# Fitting a minibinder to the BRCT domain of Arabidopsis BARD1

An arginine on a surface loop, next to a helix rich in hydrophobic side chains, marked this site on the BRCT domain of BRCA1-associated RING domain protein 1 (BARD1) from Arabidopsis thaliana. The binder was an 89-residue miniprotein. All the complexes described here were modelled, and each edit's effect was computed from those models rather than measured.

Target sequence: EQTPAFTKELVLCGSALSKSDKKLMESLAVRFNATISRYWNPSVTHVIASTDEKGACTRTLKVLMGILNGKWIINAAWMKASLKASQPVDEEPFEI

Starting binder: MKEIILKGVSLEEVAKYYKSKGYRLEWVPQDPEEPNPAEMWVLIIGDEVEVVILVGYIKKGIVVVSVFSPKSVEEYKKKLKNTKQPDLN

Predicted starting complex, target first:
Amino acid sequence: EQTPAFTKELVLCGSALSKSDKKLMESLAVRFNATISRYWNPSVTHVIASTDEKGACTRTLKVLMGILNGKWIINAAWMKASLKASQPVDEEPFEI
Amino acid sequence: MKEIILKGVSLEEVAKYYKSKGYRLEWVPQDPEEPNPAEMWVLIIGDEVEVVILVGYIKKGIVVVSVFSPKSVEEYKKKLKNTKQPDLN
């Protein structure tokens, strides 16, 4: 196994994700040595949510706490893009 | 942000108090995968002043009150445009 070249403190918290997106998050965490948190806590860096056709995500505790604590609230597509790039990509284009 | 822990009260009692003070109450759904038996309410008084979040932990008999500053309120309002509230209440 390669030594990770992109070591960042990534703590991922999924909000209302589909089963397939949760599996994607697990794969991403393994590949990039990221932590997955099932629950909101202040160490969370990224709240990952799916959006509807209007670009809106469901208002949950995780999303609200992420917003109020200045954390990334990003579209689940960020995960697929990061896996394709073999490194975590910029969050900004995926910000909800 | 300031955090206040209230013991010996129910979430319902605390929400009633804030409602009597003119706060607008919004219920926030629990994530179905969250094993935490907490209930959550978002309370906003005057869009320009503060956001108050109440989280009740039924088994512990406590309510945690979180109060966010105007800068946090501004960012909250901006981000809120891209979220949707469930229709149930």

At the start, the binder surrounded that arginine, Arg59, with Glu26, Leu80 and residues 83 to 85, while its strands and second helix covered target Leu61, Leu64, Met65, Ile67 and Leu68. Each trial edited the best binder so far, called the reference, and was compared with it.

## The hydrophobic helix and its neighboring loop

Trial 1 changed Val28 to Ala, Pro29 to Asp, Ile53 to Phe and Asn82 to Asp. On the target, Val28 had rested against Thr60 and Leu64, Pro29 had grazed residues 59 to 61, and Ile53 had covered Met65 and Leu68. Asn82 had touched target Ile96 and shared a backbone hydrogen bond with Cys57. The design ranked far worse, and no reliable binding arrangement emerged. A cavity at position 28 or crowding at 53 could have contributed, but neither edit was isolated.

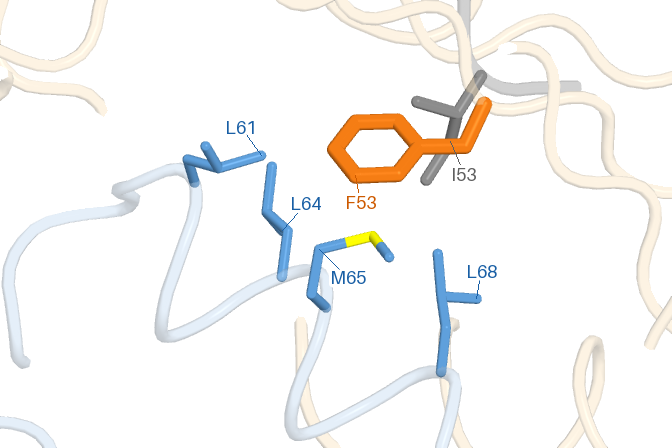
Binder Ile53 to Phe, with the old side chain gray, the new one orange and target Leu61, Leu64, Met65 and Leu68 blue. The close-ups each come from a single predicted structure, whose polar contacts are dashed; only those that persist from model to model count as bonds in the text.

Trial 2 changed Pro29 to Glu, Ala38 to Val, Phe68 to Met and Pro70 to Ile. Apart from Pro29's glancing contacts, only Phe68 had touched the target consistently, at Leu68. This set ranked better and became the reference. Glu29 hydrogen-bonded to the backbone of target Leu61, whose side chain now met Val38. Met68 lay against target Leu68, which Ile70 just brushed. Carboxylates suit the exposed backbone NH groups at the start of a helix, so Glu29 was a plausible contributor.

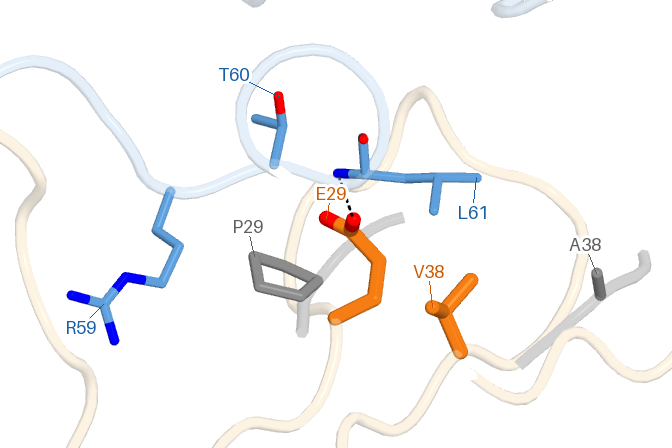
Binder Pro29 to Glu and Ala38 to Val, beside target Arg59, Thr60 and Leu61.

Trial 3 changed Asp31 to Glu, Lys79 to Pro, Thr83 to Pro and Gln85 to Asp. Asp31 had touched target Thr60 and Lys79 target Ile67, while Thr83 had hydrogen-bonded to target Arg59, which Gln85 skimmed. The result ranked far worse and could not be placed on the target with confidence. The prolines were the likeliest culprits, since one could disrupt the binder's second helix and the other removed a hydrogen-bonding side chain.

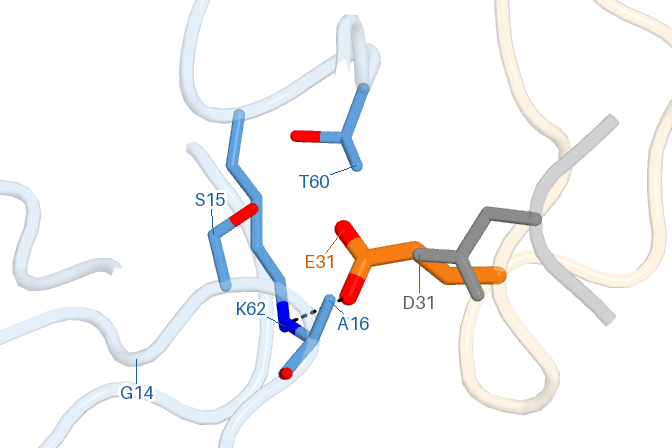
Binder Asp31 to Glu, near target Ala16, Thr60 and Lys62.

Trial 4 reverted Met68 to Phe, at the contact with target Leu68. It ranked far worse, leaving no trustworthy complex from which to read a cause.

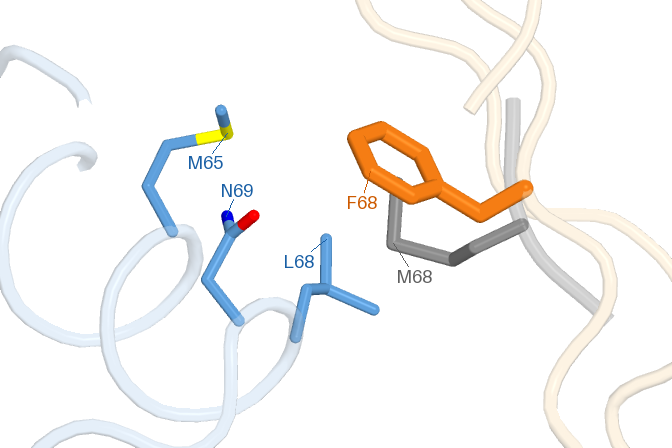
Binder Met68 to Phe, facing target Met65, Leu68 and Asn69.

Trial 5 changed Glu29 to Lys, Lys79 to Leu, Lys84 to Arg and Gln85 to Glu. Glu29 had bonded to target Leu61, Lys79 had touched target Ile67, and Gln85 had grazed target Arg59. Lys84 had lain along target Ala56, forming a salt bridge to Asp52 and a backbone hydrogen bond to Cys57. This combination ranked far worse, with no dependable placement. Lysine's side chain cannot accept a hydrogen bond as Glu29 had, which may have been part of the cost.

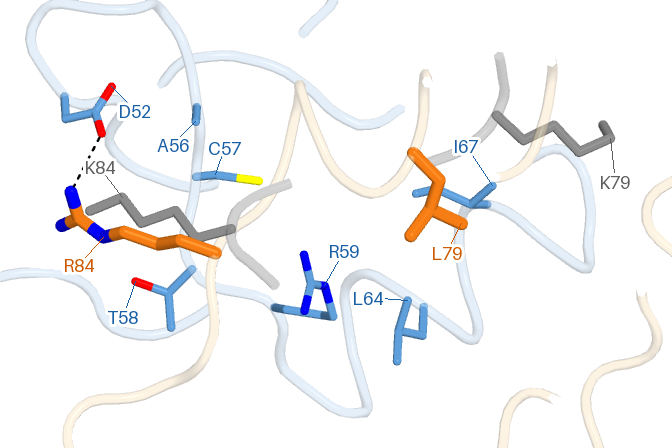
Binder Lys84 to Arg and Lys79 to Leu, with target Asp52, Cys57, Arg59 and Ile67.

Trial 6 changed only Lys79 to Phe, where the lysine had leaned on target Ile67. It ranked far worse. The ring reached target Arg59, Leu64 and Ile67, but binder Leu80 lost target Arg59 and binder Met1 lost target Met65. The extra bulk may have shifted the neighboring packing.

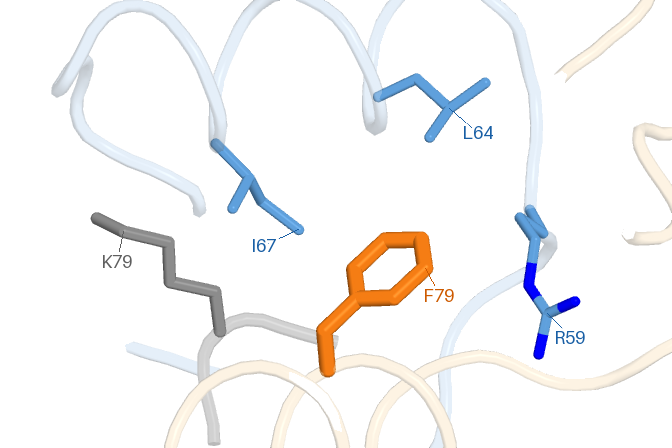
Binder Lys79 to Phe, among target Arg59, Leu64 and Ile67.

## The binder's sheet and acidic loop

Trial 7 changed Leu43 to Lys, on the third strand, where the leucine had made no lasting target contact. The design ranked better, and the edit was carried forward. Lys43 also stayed clear of the target, but binder Trp27 gained contact with target Leu61, while Asp31 loosened from target Thr60. The effect was presumably indirect, and the contacts did not establish its cause.

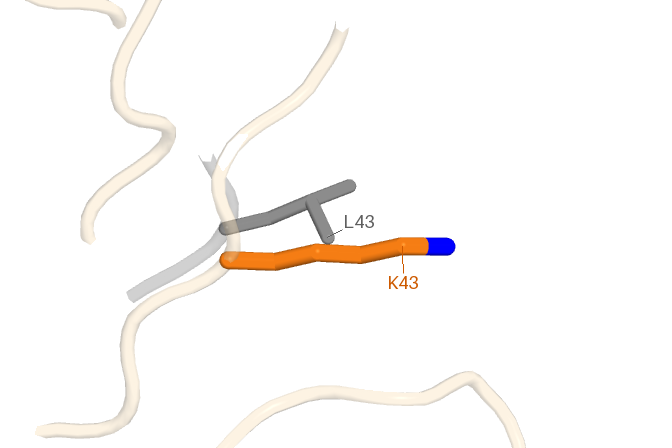
Binder Leu43 to Lys, with no target residue near enough to draw.

Trial 8 changed Glu34 to Ile, replacing a loop residue that had only brushed target Leu61. This ranked far worse. Ile34 found no stable partner, binder Glu33 lost its salt bridge to target Lys22, and binder Pro35 left target Tyr39. The beta-branched side chain may have reshaped the loop.

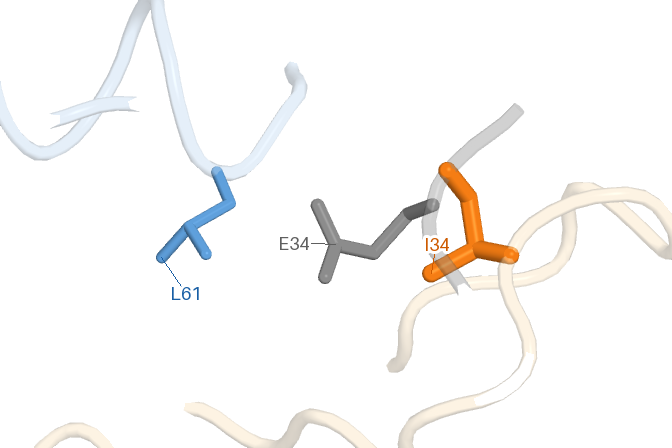
Binder Glu34 to Ile, near target Leu61.

Trial 9 repeated Met68 to Phe, again replacing the methionine opposite target Leu68. This time it ranked better and was kept. The ring spanned target Met65, Leu68 and Asn69, apparently taking over surface that binder Met1 had covered. Only Lys43 distinguished this design from that of trial 4, so the edit's value seemed to depend on its background, though variability in the predictions could also have played a part.

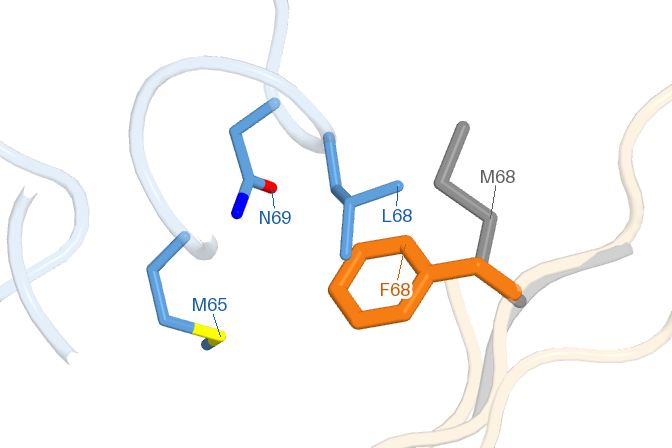
Binder Met68 to Phe, alongside target Met65, Leu68 and Asn69.

Trial 10 changed Asp31 to Val, where the aspartate had lightly touched target Ala16 and Thr60. It ranked worse than the reference. Val31 settled against target Thr60, but Glu33 traded its salt bridge with target Lys22 for a hydrogen bond to the backbone of target Ala16, and Pro35 lost target Tyr39. The local gain probably came at the expense of the loop's position.

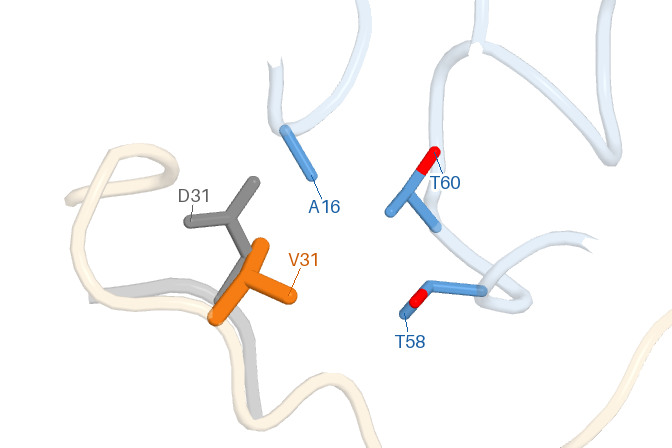
Binder Asp31 to Val, with target Ala16, Thr58 and Thr60.

Trial 11 changed Glu29 to Leu. The glutamate had touched target Thr60 and hydrogen-bonded to the backbone of target Leu61. The leucine version ranked far worse. Leu29 merely skimmed target residues 59 to 61, and the loop's contacts with target Lys22 and Tyr39 disappeared. This single edit supported the idea that Glu29's hydrogen bond anchored the loop.

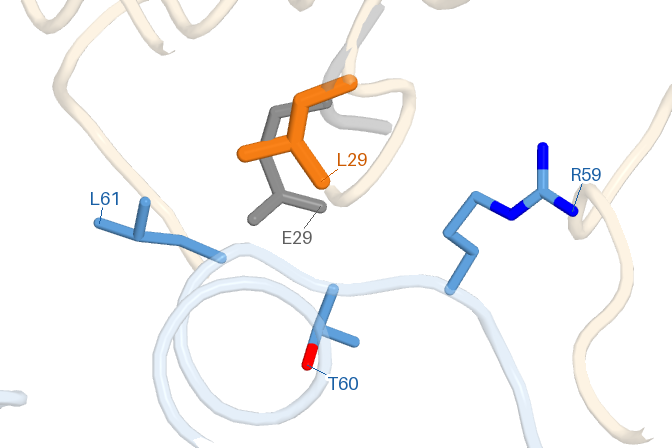
Binder Glu29 to Leu, beside target Arg59, Thr60 and Leu61.

## Between target Arg59 and Leu68

Trial 12 changed Val55 to Ile, Phe68 to Leu, Asn82 to Val and Thr83 to Asp. On the target, Val55 had met Leu61, Phe68 had covered Met65, Leu68 and Asn69, Asn82 had held Cys57 and Ile96, and Thr83 had bonded to Arg59. Together the edits ranked far worse. Ile55 kept its partner, but the new leucine reached only target Leu68, positions 82 and 83 disengaged, and Lys84 lost its salt bridge to target Asp52. The binder's tail had probably loosened, even with an acidic residue introduced near the arginine.

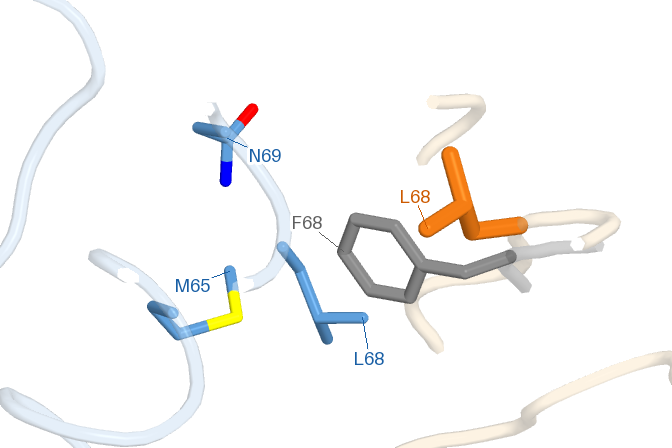
Binder Phe68 to Leu, facing target Met65, Leu68 and Asn69.

Trial 13 changed Leu80 to Phe, at a position that had rested on target Arg59. The variant ranked worse. Phe80 lay instead on target Leu64, Ile67 and Leu68, while Lys84 lost both its salt bridge to target Asp52 and its backbone bond to target Arg59. The added hydrophobic contact apparently did not repay those polar losses.

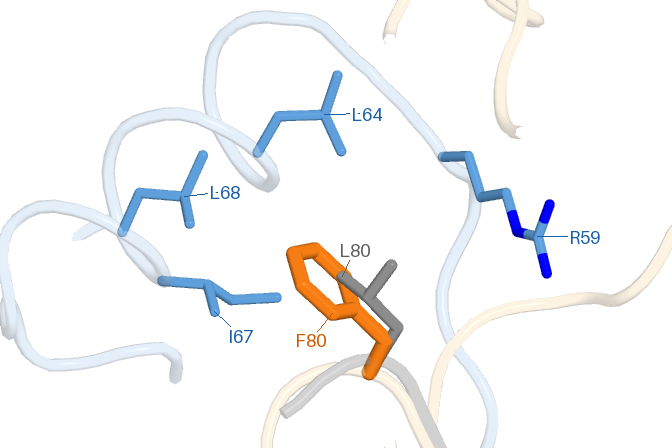
Binder Leu80 to Phe, among target Arg59, Leu64, Ile67 and Leu68.

## Around target Leu61

Trial 14 changed Glu34 to Leu and Val51 to Asn, whose old side chains had grazed target Leu61 and Leu68, respectively. The pair ranked far worse. Leu34 made no lasting contact, Pro35 lost target Tyr39, and Asn51 pressed on target Leu68. Either a displaced loop or a polar amide against a hydrophobic surface could have been responsible.

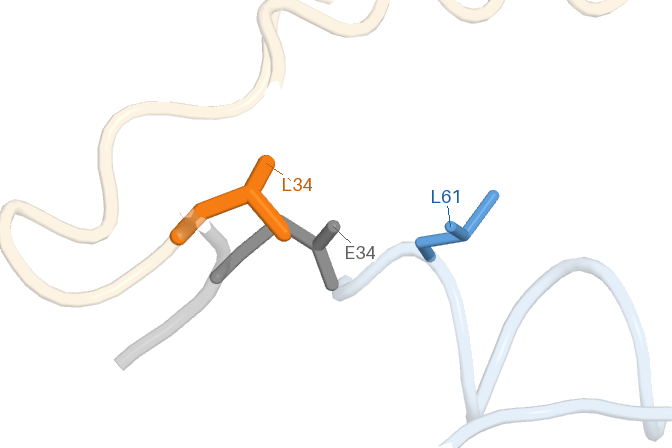
Binder Glu34 to Leu, near target Leu61.

Trial 15 changed Glu34 to Met and Val38 to Ala. Both old residues had touched target Leu61, the glutamate only faintly. The design ranked better and became the reference. Met34 now lay against that leucine, while Ala38 hardly reached it. The smaller alanine may have made room for the flexible methionine, although neither edit was tested alone.

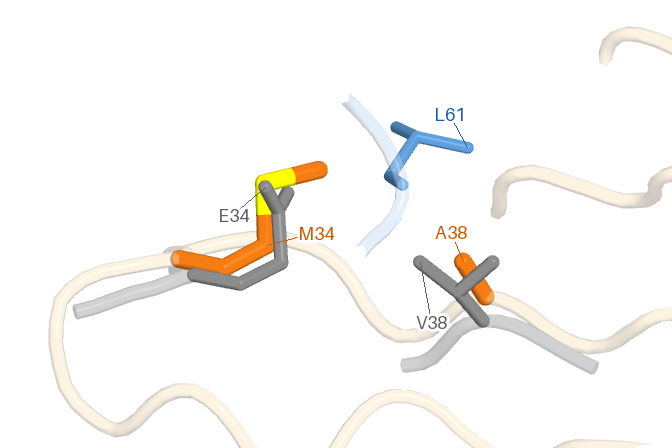
Binder Glu34 to Met and Val38 to Ala, around target Leu61.

Trial 16 changed Met34 to Leu, Ala38 to Met, Ile70 to Val and Lys84 to Thr. Met34 and, faintly, Ala38 had touched target Leu61, Ile70 had brushed target Leu68, and Lys84 had engaged target Asp52, Ala56, Cys57 and Arg59. It ranked far worse. Met38 took over target Leu61 as Leu34 disengaged, Trp27 lost its hydrogen bond to target Arg59, and Pro35 left target Tyr39. Thr84 kept the backbone bonds but not the salt bridge, so losses in both regions probably mattered.

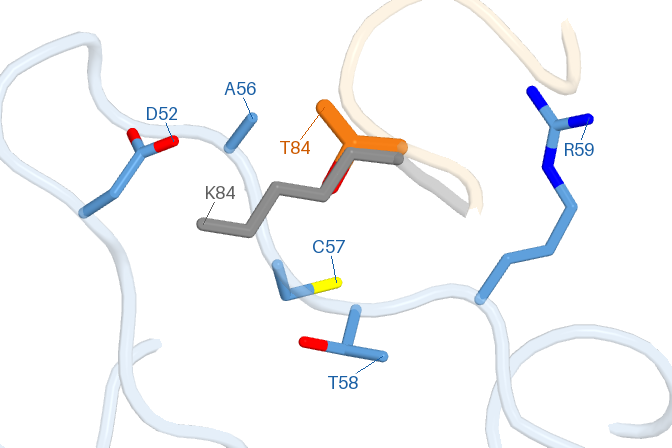
Binder Lys84 to Thr, with target Asp52, Ala56, Cys57 and Arg59.

## The interface as a whole

The best design came from trial 15. It ranked far better than the start, with a confidently predicted interface, and its net edits were Pro29 to Glu, Glu34 to Met, Leu43 to Lys and Pro70 to Ile.

Final binder: MKEIILKGVSLEEVAKYYKSKGYRLEWVEQDPEMPNPAEMWVKIIGDEVEVVILVGYIKKGIVVVSVFSIKSVEEYKKKLKNTKQPDLN

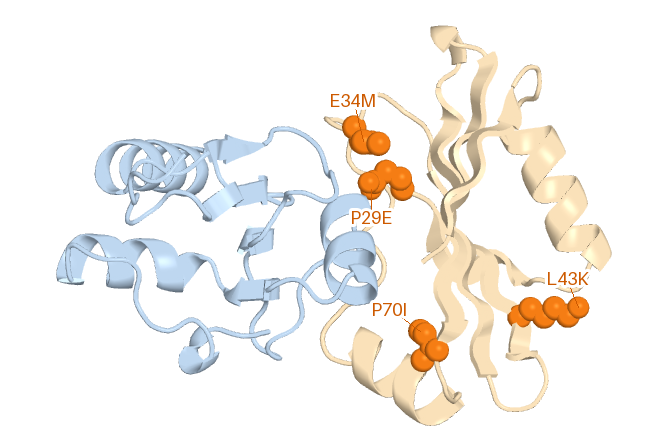
The final complex, with the target pale blue, the binder pale orange and side chains that differ from the start as orange spheres.

The predictions favored a hydrophobic cover for the target helix, with polar anchors at its edges. Binder Trp27, Met34, Met40 and Val55 covered target Leu61 and Leu64, while Ile53 and Phe68 covered target Met65 and Leu68. Phe68 outranked methionine only with Lys43 present. In the binder's acidic loop, the models favored a hydrogen-bond acceptor at 29, Glu33 paired with target Lys22, Pro35 on target Tyr39, and an unbranched methionine at 34 together with a small residue at 38. In the tail, they favored retaining Asn82, Thr83 and Lys84 along target Cys57 and Arg59, with the lysine reaching target Asp52.

The predictions disfavored phenylalanine at binder positions 79 and 80, branched hydrophobic residues at 29, 31 and 34, and every combination that altered residues 82 to 85. Added packing repeatedly failed to compensate when the binder gave up its contacts with target Tyr39, Lys22 or Asp52.